A binder for this site on endoribonuclease YbeY from a Tissierellia bacterium faced a mixed surface, with aromatic and aliphatic side chains lying among carboxylates and small polar groups across strands, helices and loops. Covering hydrophobic groups is generally favorable, but taking water away from their charged neighbors has a cost unless the binder supplies new partners.

Target sequence: MTIYYDGQDKLTPEQKDWIERALETVFRVEGLDQAGEVSISFMDDEAIRQLNLEYRQLDATTDVLSFPQLESLAEAKALDYLFLGDIVINLDQVARQAGEYGHSQARELSYLTVHSLYHLLGFDHLEDDDKQQMRQKEKVIMELLEEI

Starting design, a helical minibinder of 94 residues: DEELEEAAERFLELVERRLRRAYPDGAQRKKRERALRYARQTIKSFLKYGPSGGPAPDPDDFLDDDDDDDDSGDPMLQFMMRQMAKRIKRLLAR

Co-folded model of the target and the binder:
């Protein structure tokens, strides 16, 4: 699986390593071993606000936007090569959330990557049961990343 | 050659499905059709000249005056078109 970065000039090697380990851990836990690609773009508050307005009809900043190519984990398991889609991460929000929660920015980036990957695999949080399932999956991944 | 064209057609099917999710039928159908036309032209250009034969088509050429064009444009549509061009280039360079 290859990550194609856009706007990565401000990422440290440690931050990229955490993002890549997050992806590898999600794939290992979910039983995905195919080659594939995902894009991750990094934007500021204003740039992501413009995308969020067009995509979600919300004139507001957000921490992440996910643009899935696949519809489900079952589809992902059936394909030989995975085009996962695109992730857009707001670096301004990463800095604020890391400070608010007392985490490093690398840890916050890994969380947003895990969260976005589950969206790209077709998980959502529109209903309370779906929300709890997704949160539990994210928790398992984050615990595994912190053991490494 | 024929393998490359088949790969491109399979990729276009994936592009169309993604665009239907982002731009459903109704008021946004024209945006979907422009993005799909952009993807086809990008594939045609890269098949004819090779991925290193020049830049991808300019997405702005596919944001016609008789559509939702205003001063702010459509940043999400432009973002998607640019990502599609990058993916097509990678696909056809293999």
């Amino acid at each position: 699986m290859t990550i194609y970065y856009d706007g990565q000039d401000k990422l440290t090697p440690e931050q990229k390593d955490w993002i890549e380990r997050a992806l590898e851990t999600v794939f290992r836990v979910e039983g995905l071993d195919q080659a594939g690609e995902v894009s991750i773009s990094f934007m500021d508050d204003e740039a992501i606000r413009q995308l969020n307005l067009e995509y979600r009809q919300l004139d507001a900043t957000t921490d992440v936007l996910s643009f899935p190519q696949l519809e489900s984990l079952a589809e992902a398991k059936a394909l030989d090569y995975l085009f996962l889609g695109d992730i857009v991460i707001n670096l301004d929000q990463v800095a604020r959330q890391a400070g608010e929660y007392g985490h490093s920015q690398a840890r916050e980036l890994s969380y947003l990557t895990v969260h976005s990957l589950y969206h790209l695999l077709g998980f959502d949080h529109l209903e309370d049961d779906d929300k709890q399932q997704m949160r539990q999956k994210e928790k398992v991944i984050m615990e595994l990343l912190e053991e490494i | 050659d024929e393998e490359l064209e088949e790969a491109a057609e399979r990729f276009l099917e994936l592009v169309e499905r993604r665009l239907r999710r982002a731009y459903p039928d109704g008021a946004q159908r024209k945006k979907r059709e422009r993005a799909l036309r952009y993807a086809r032209q990008t594939i045609k250009s890269f098949l004819k000249y090779g991925p290193s034969g020049g830049p991808a088509p300019d997405p702005d050429d596919f944001l016609d005056d008789d559509d939702d064009d205003d001063d702010s444009g459509d940043p999400m549509l432009q973002f998607m078109m640019r990502q599609m061009a990058k993916r097509i280039k990678r696909l056809l360079a293999r």

All structures and outcomes described here were computed rather than measured, and real binding may differ. Each mutant was made from the best design so far and compared with it.

## Mutant 1: Q83K

As a result of Q83K in the binder's third helix, predicted affinity was neither gained nor lost. Q83 had rested against target D86. The lysine kept that contact, touched target S39, and formed a salt bridge with target D6 and a hydrogen bond with target S41. The cost of desolvating its charge may have offset these additions, and the change was not kept.

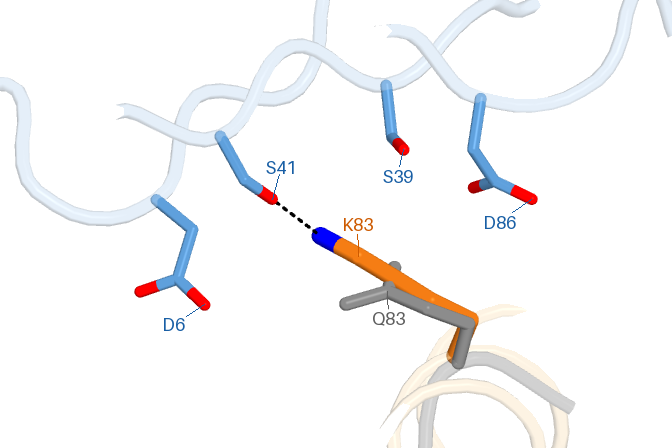
Q83K with target D6, S39, S41 and D86, showing the old side chain in gray, the new one in orange and target residues in blue. The close-ups each come from a single predicted structure, whose polar contacts are dashed; some don't hold up in repeat predictions, and the text doesn't count them.

## Mutant 2: R94Q

With R94Q at the binder's C terminus, modelled binding appeared diminished. The arginine had lain against target Y81, whereas glutamine found no lasting partner, which suggested that the longer, cationic side chain suited the aromatic ring better. Binder R17 also lost its hydrogen bond to the backbone of target Q69, and binder Q83 its contact with target D86. R94 stayed.

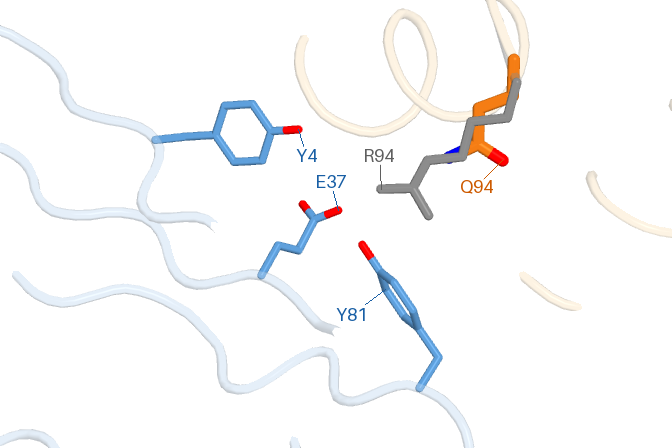
R94Q with target Y4, E37 and Y81.

## Mutant 3: Q83D

When the binder took on Q83D, its engagement with the target was predicted to be severely impaired. The complex could not be modelled reliably, so there were no new contacts to read. Since glutamine had sat against target D86, repulsion between carboxylates was a plausible cause. The change was discarded.

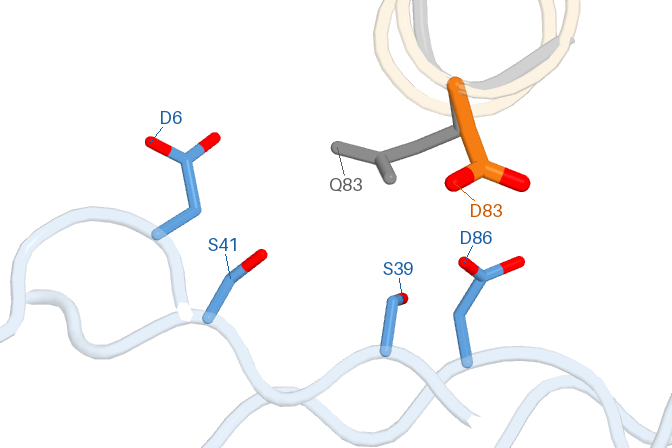
Q83D laid onto the earlier design's pose, with target D6, S39, S41 and D86.

## Mutant 4: L14D

L14D in the first helix gave what was predicted to be a far poorer binder than the best design so far. Leucine had leaned on target F83 while its backbone hydrogen-bonded to target Q69. With aspartate, the binder's placement became uncertain, perhaps because a carboxylate is costly to bury beside a phenyl ring. L14 was retained.

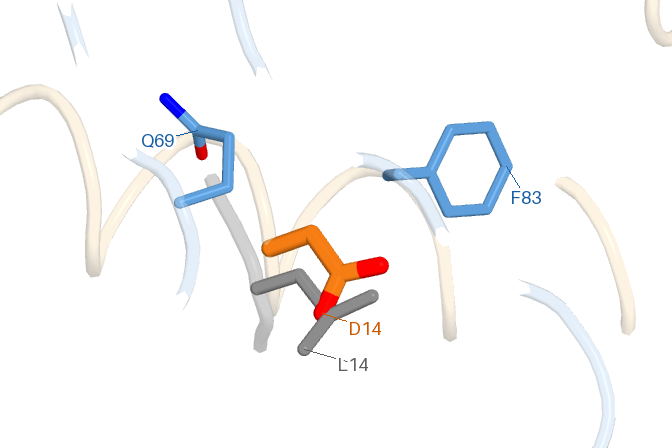
L14D with target Q69 and F83.

## Mutant 5: Q83Y

Once Q83Y was introduced, the computed interaction weakened sharply. No dependable binding arrangement emerged, and the change was dropped. Flexible glutamine and lysine had both fitted beside target D86, so the broad, rigid ring may have been too bulky for that space.

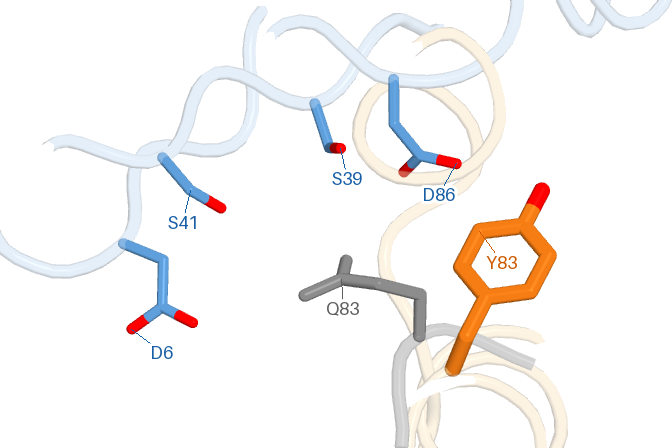
Q83Y laid onto the earlier design's pose, with target D6, S39, S41 and D86.

## Mutant 6: M76L

As a result of M76L, near the start of the third helix, the binder gained predicted affinity. Methionine had contacted target E54, Y55 and F67, and leucine reached target L51 as well. Its branched shape probably fitted this largely hydrophobic patch more closely. Elsewhere, binder A22 met target Y55 and binder R87 settled against target G85, while binder L14 lost contact with target F83. M76L was carried forward.

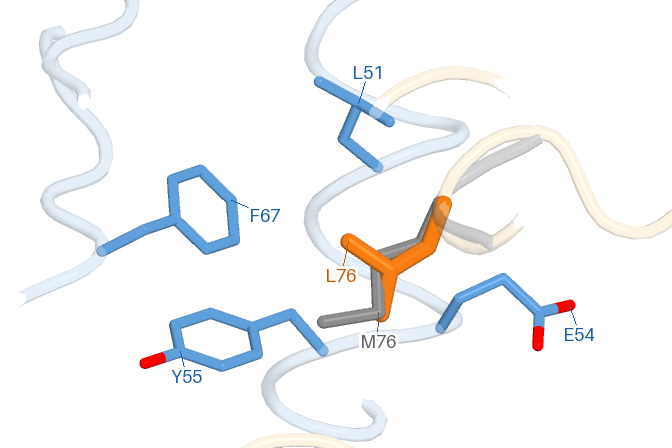
M76L with target L51, E54, Y55 and F67.

## Mutant 7: P75T

In the presence of P75T, at the beginning of the third helix, modelled binding appeared enhanced. Proline had touched only target Q50 in the best design so far. Threonine added target L51, and the backbones of binder T75 and L76 both hydrogen-bonded to target E54. A close approach of like charges between binder D74 and target E54 also disappeared.

The first turn of a helix exposes amide NH groups that suit a carboxylate, and proline has no such NH. Restoring it probably helped the helix engage target E54. P75T joined M76L in the best design so far.

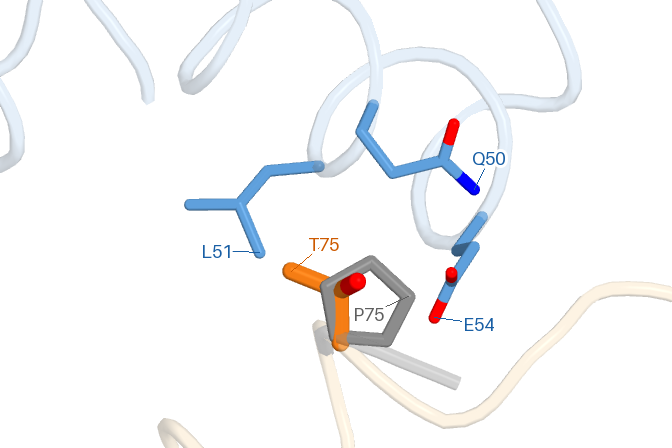
P75T with target Q50, L51 and E54.

## Mutant 8: R21M

When the first helix took on R21M, engagement with the target was predicted to be impaired. Arginine had lain against target P68, hydrogen-bonded to its backbone and formed a salt bridge with target E71. Methionine, which lacks both the charge and the donor groups, only grazed that proline, and binder A22 parted from target Y55. Binder R18 picked up contacts with target F67 and the P68 backbone, apparently too little to compensate. R21 stayed.

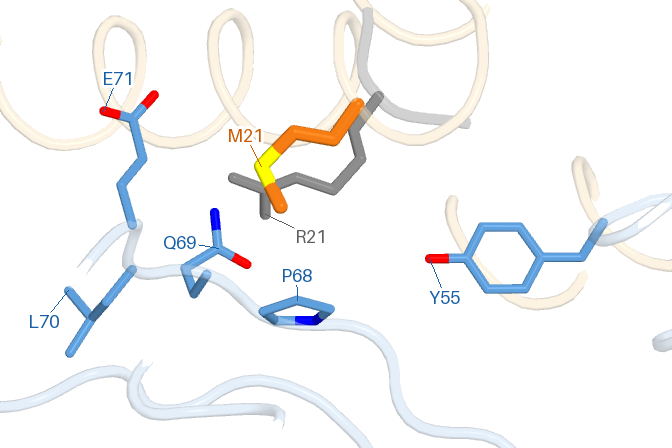
R21M with target Y55, P68, Q69, L70 and E71.

## Mutant 9: R18Q

R18Q, also in the first helix, gave what was predicted to be a better binder than the best design so far. Arginine had contacted target Q69 and formed a salt bridge with target D86. Glutamine kept the former contact, replaced the salt bridge with a hydrogen bond, and both touched target F67 and hydrogen-bonded to its backbone. Binder R21 gained a hydrogen bond to the backbone of target L70, while binder L14 lost its backbone bond to target Q69.

A neutral side chain able to reach both target F67 and D86 seemed to be worth more here than the ion pair. R18Q was carried forward with M76L and P75T.

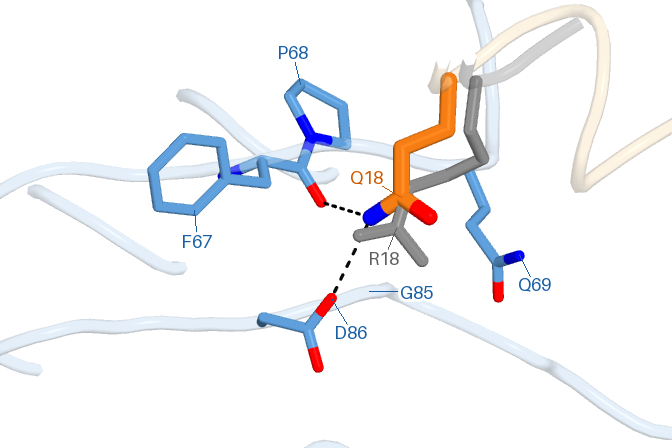
R18Q with target F67, P68, Q69, G85 and D86.

## Mutant 10: L14A

Once L14A was introduced, the computed interaction persisted at about the same strength. Alanine touched target Q69 and F83, as leucine had. Binder Q18 added contacts with target P68 and Q69, and binder F79 with target S41, while binder R94 left target Y81. Taken with L14D, this suggested that nonpolar character mattered more than size at this position. The change was not kept.

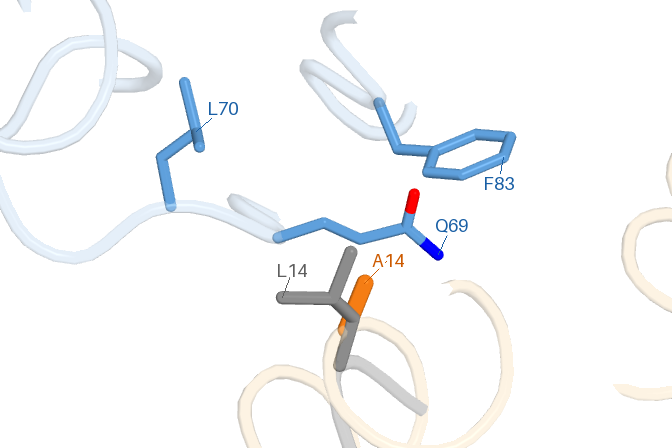
L14A with target Q69, L70 and F83.

## Mutant 11: Q83K

As a result of Q83K, now tried alongside the retained changes, predicted affinity again neither rose nor fell appreciably. By this stage glutamine already hydrogen-bonded to target D6 and S39. Lysine formed a salt bridge with target D6 and a hydrogen bond with target S41, but binder K86 lost its own salt bridge to that aspartate. One lysine may simply have displaced the other, and Q83 remained.

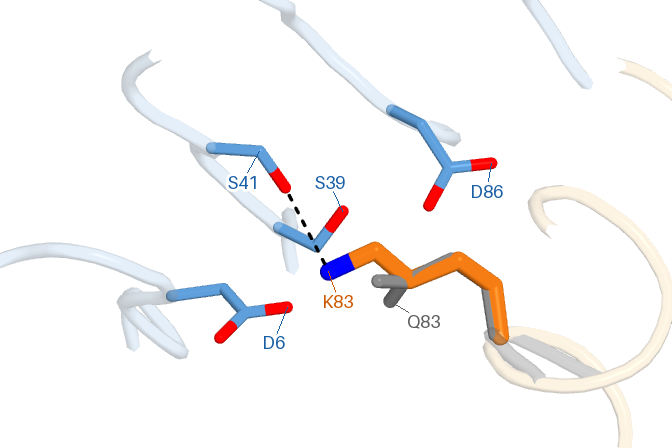
Q83K with target D6, S39, S41 and D86.

## Mutant 12: D74N

With D74N in the loop before the third helix, modelled binding appeared unaffected. Aspartate and asparagine each only brushed target E54. The like charges had already separated with P75T, so there was probably little repulsion left to relieve. D74 stayed.

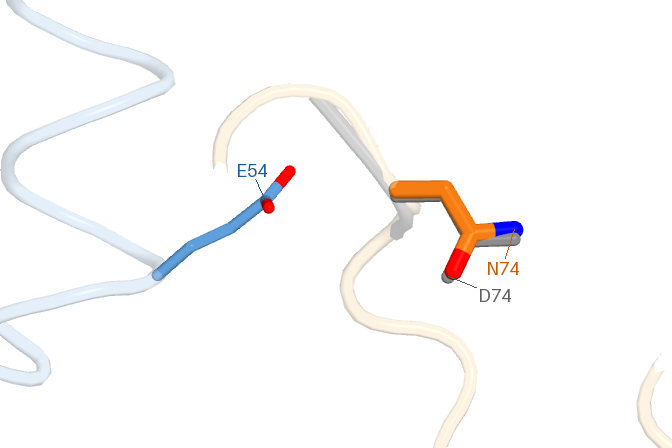
D74N with target E54.

## Mutant 13: T75Y

When the binder took on T75Y, its engagement was predicted to be preserved. Tyrosine kept threonine's contact with target Q50 and its backbone hydrogen bond to target E54, and extended to target A47 and L51. The extra coverage brought no clear benefit, consistent with the backbone NH mattering more than the side chain. T75 was retained.

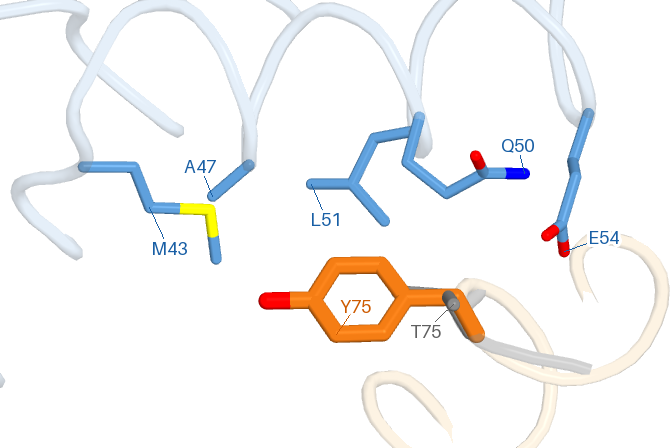
T75Y with target M43, A47, Q50, L51 and E54.

## Mutant 14: F11Y

F11Y in the first helix gave a binder expected to be on par with the best design so far. Either ring rested on target F83, and the added hydroxyl found no target partner. Binder Q18 gained a hydrogen bond to target Q69 without evident benefit. The change was not kept.

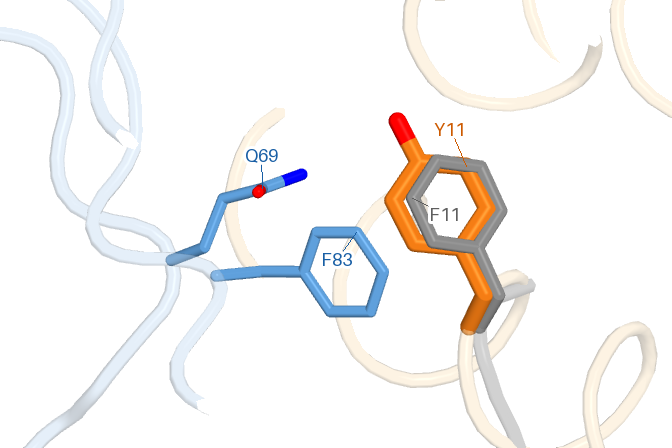
F11Y with target Q69 and F83.

## Mutant 15: Q18Y

Once Q18Y was introduced, the predicted strength of the interaction remained essentially unaltered. Like glutamine, tyrosine contacted target F67 and Q69 and hydrogen-bonded to target D86, though it gave up the bond to the F67 backbone. Binder M80 reached target F67 and binder R87 reached target Q69, while binder L14 came away from target Q69 and F83. These gains and losses may have cancelled, and Q18 stayed.

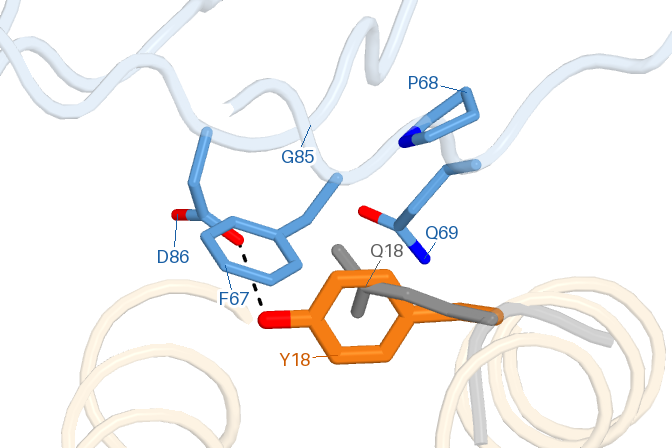
Q18Y with target F67, P68, Q69, G85 and D86.

## The resulting design

The best design overall combined R18Q, P75T and M76L, and was predicted to bind far better than the starting design.

Final sequence: DEELEEAAERFLELVERQLRRAYPDGAQRKKRERALRYARQTIKSFLKYGPSGGPAPDPDDFLDDDDDDDDSGDTLLQFMMRQMAKRIKRLLAR

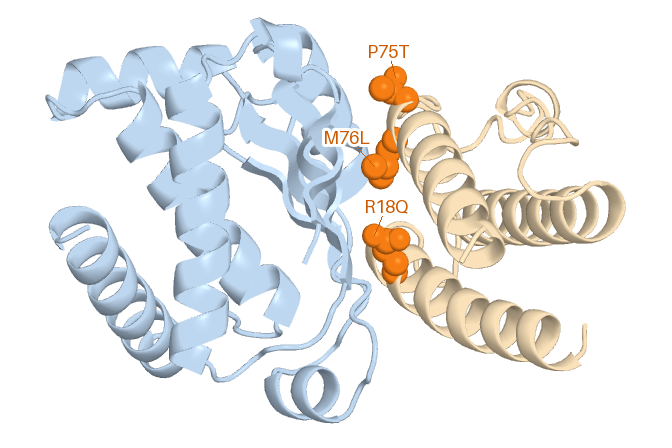
The whole final complex, with the target in pale blue, the binder in pale orange and side chains that differ from the start as orange spheres.

## What the target wanted from a binder

At the start of the binder's third helix, the predictions favored leucine at 76 against target L51, Y55 and F67, and a residue with a backbone NH at 75, whether threonine or tyrosine, facing target E54. Binder F79, never varied, covered target M43, F67 and V88. Position 83 suited a flexible hydrogen-bond donor, glutamine or lysine. Binder K86, R87 and R90, also untested, paired with target D6, D86 and E37 respectively, and arginine was preferred to glutamine at 94 beside target Y81.

On the first helix, the predictions favored a neutral donor at 18 that could touch target F67 while bonding to target D86, and arginine at 21 to engage the backbone around target P68. Phenylalanine or tyrosine served at 11, and leucine or alanine at 14, both against target F83. Binder R17, left unchanged, paired with target E71 and E75.

The predictions argued most strongly against aspartate at binder positions 14 or 83 and tyrosine at 83, and also disfavored proline at 75 and methionine at 21. Additional contacts alone did not reliably improve predicted binding.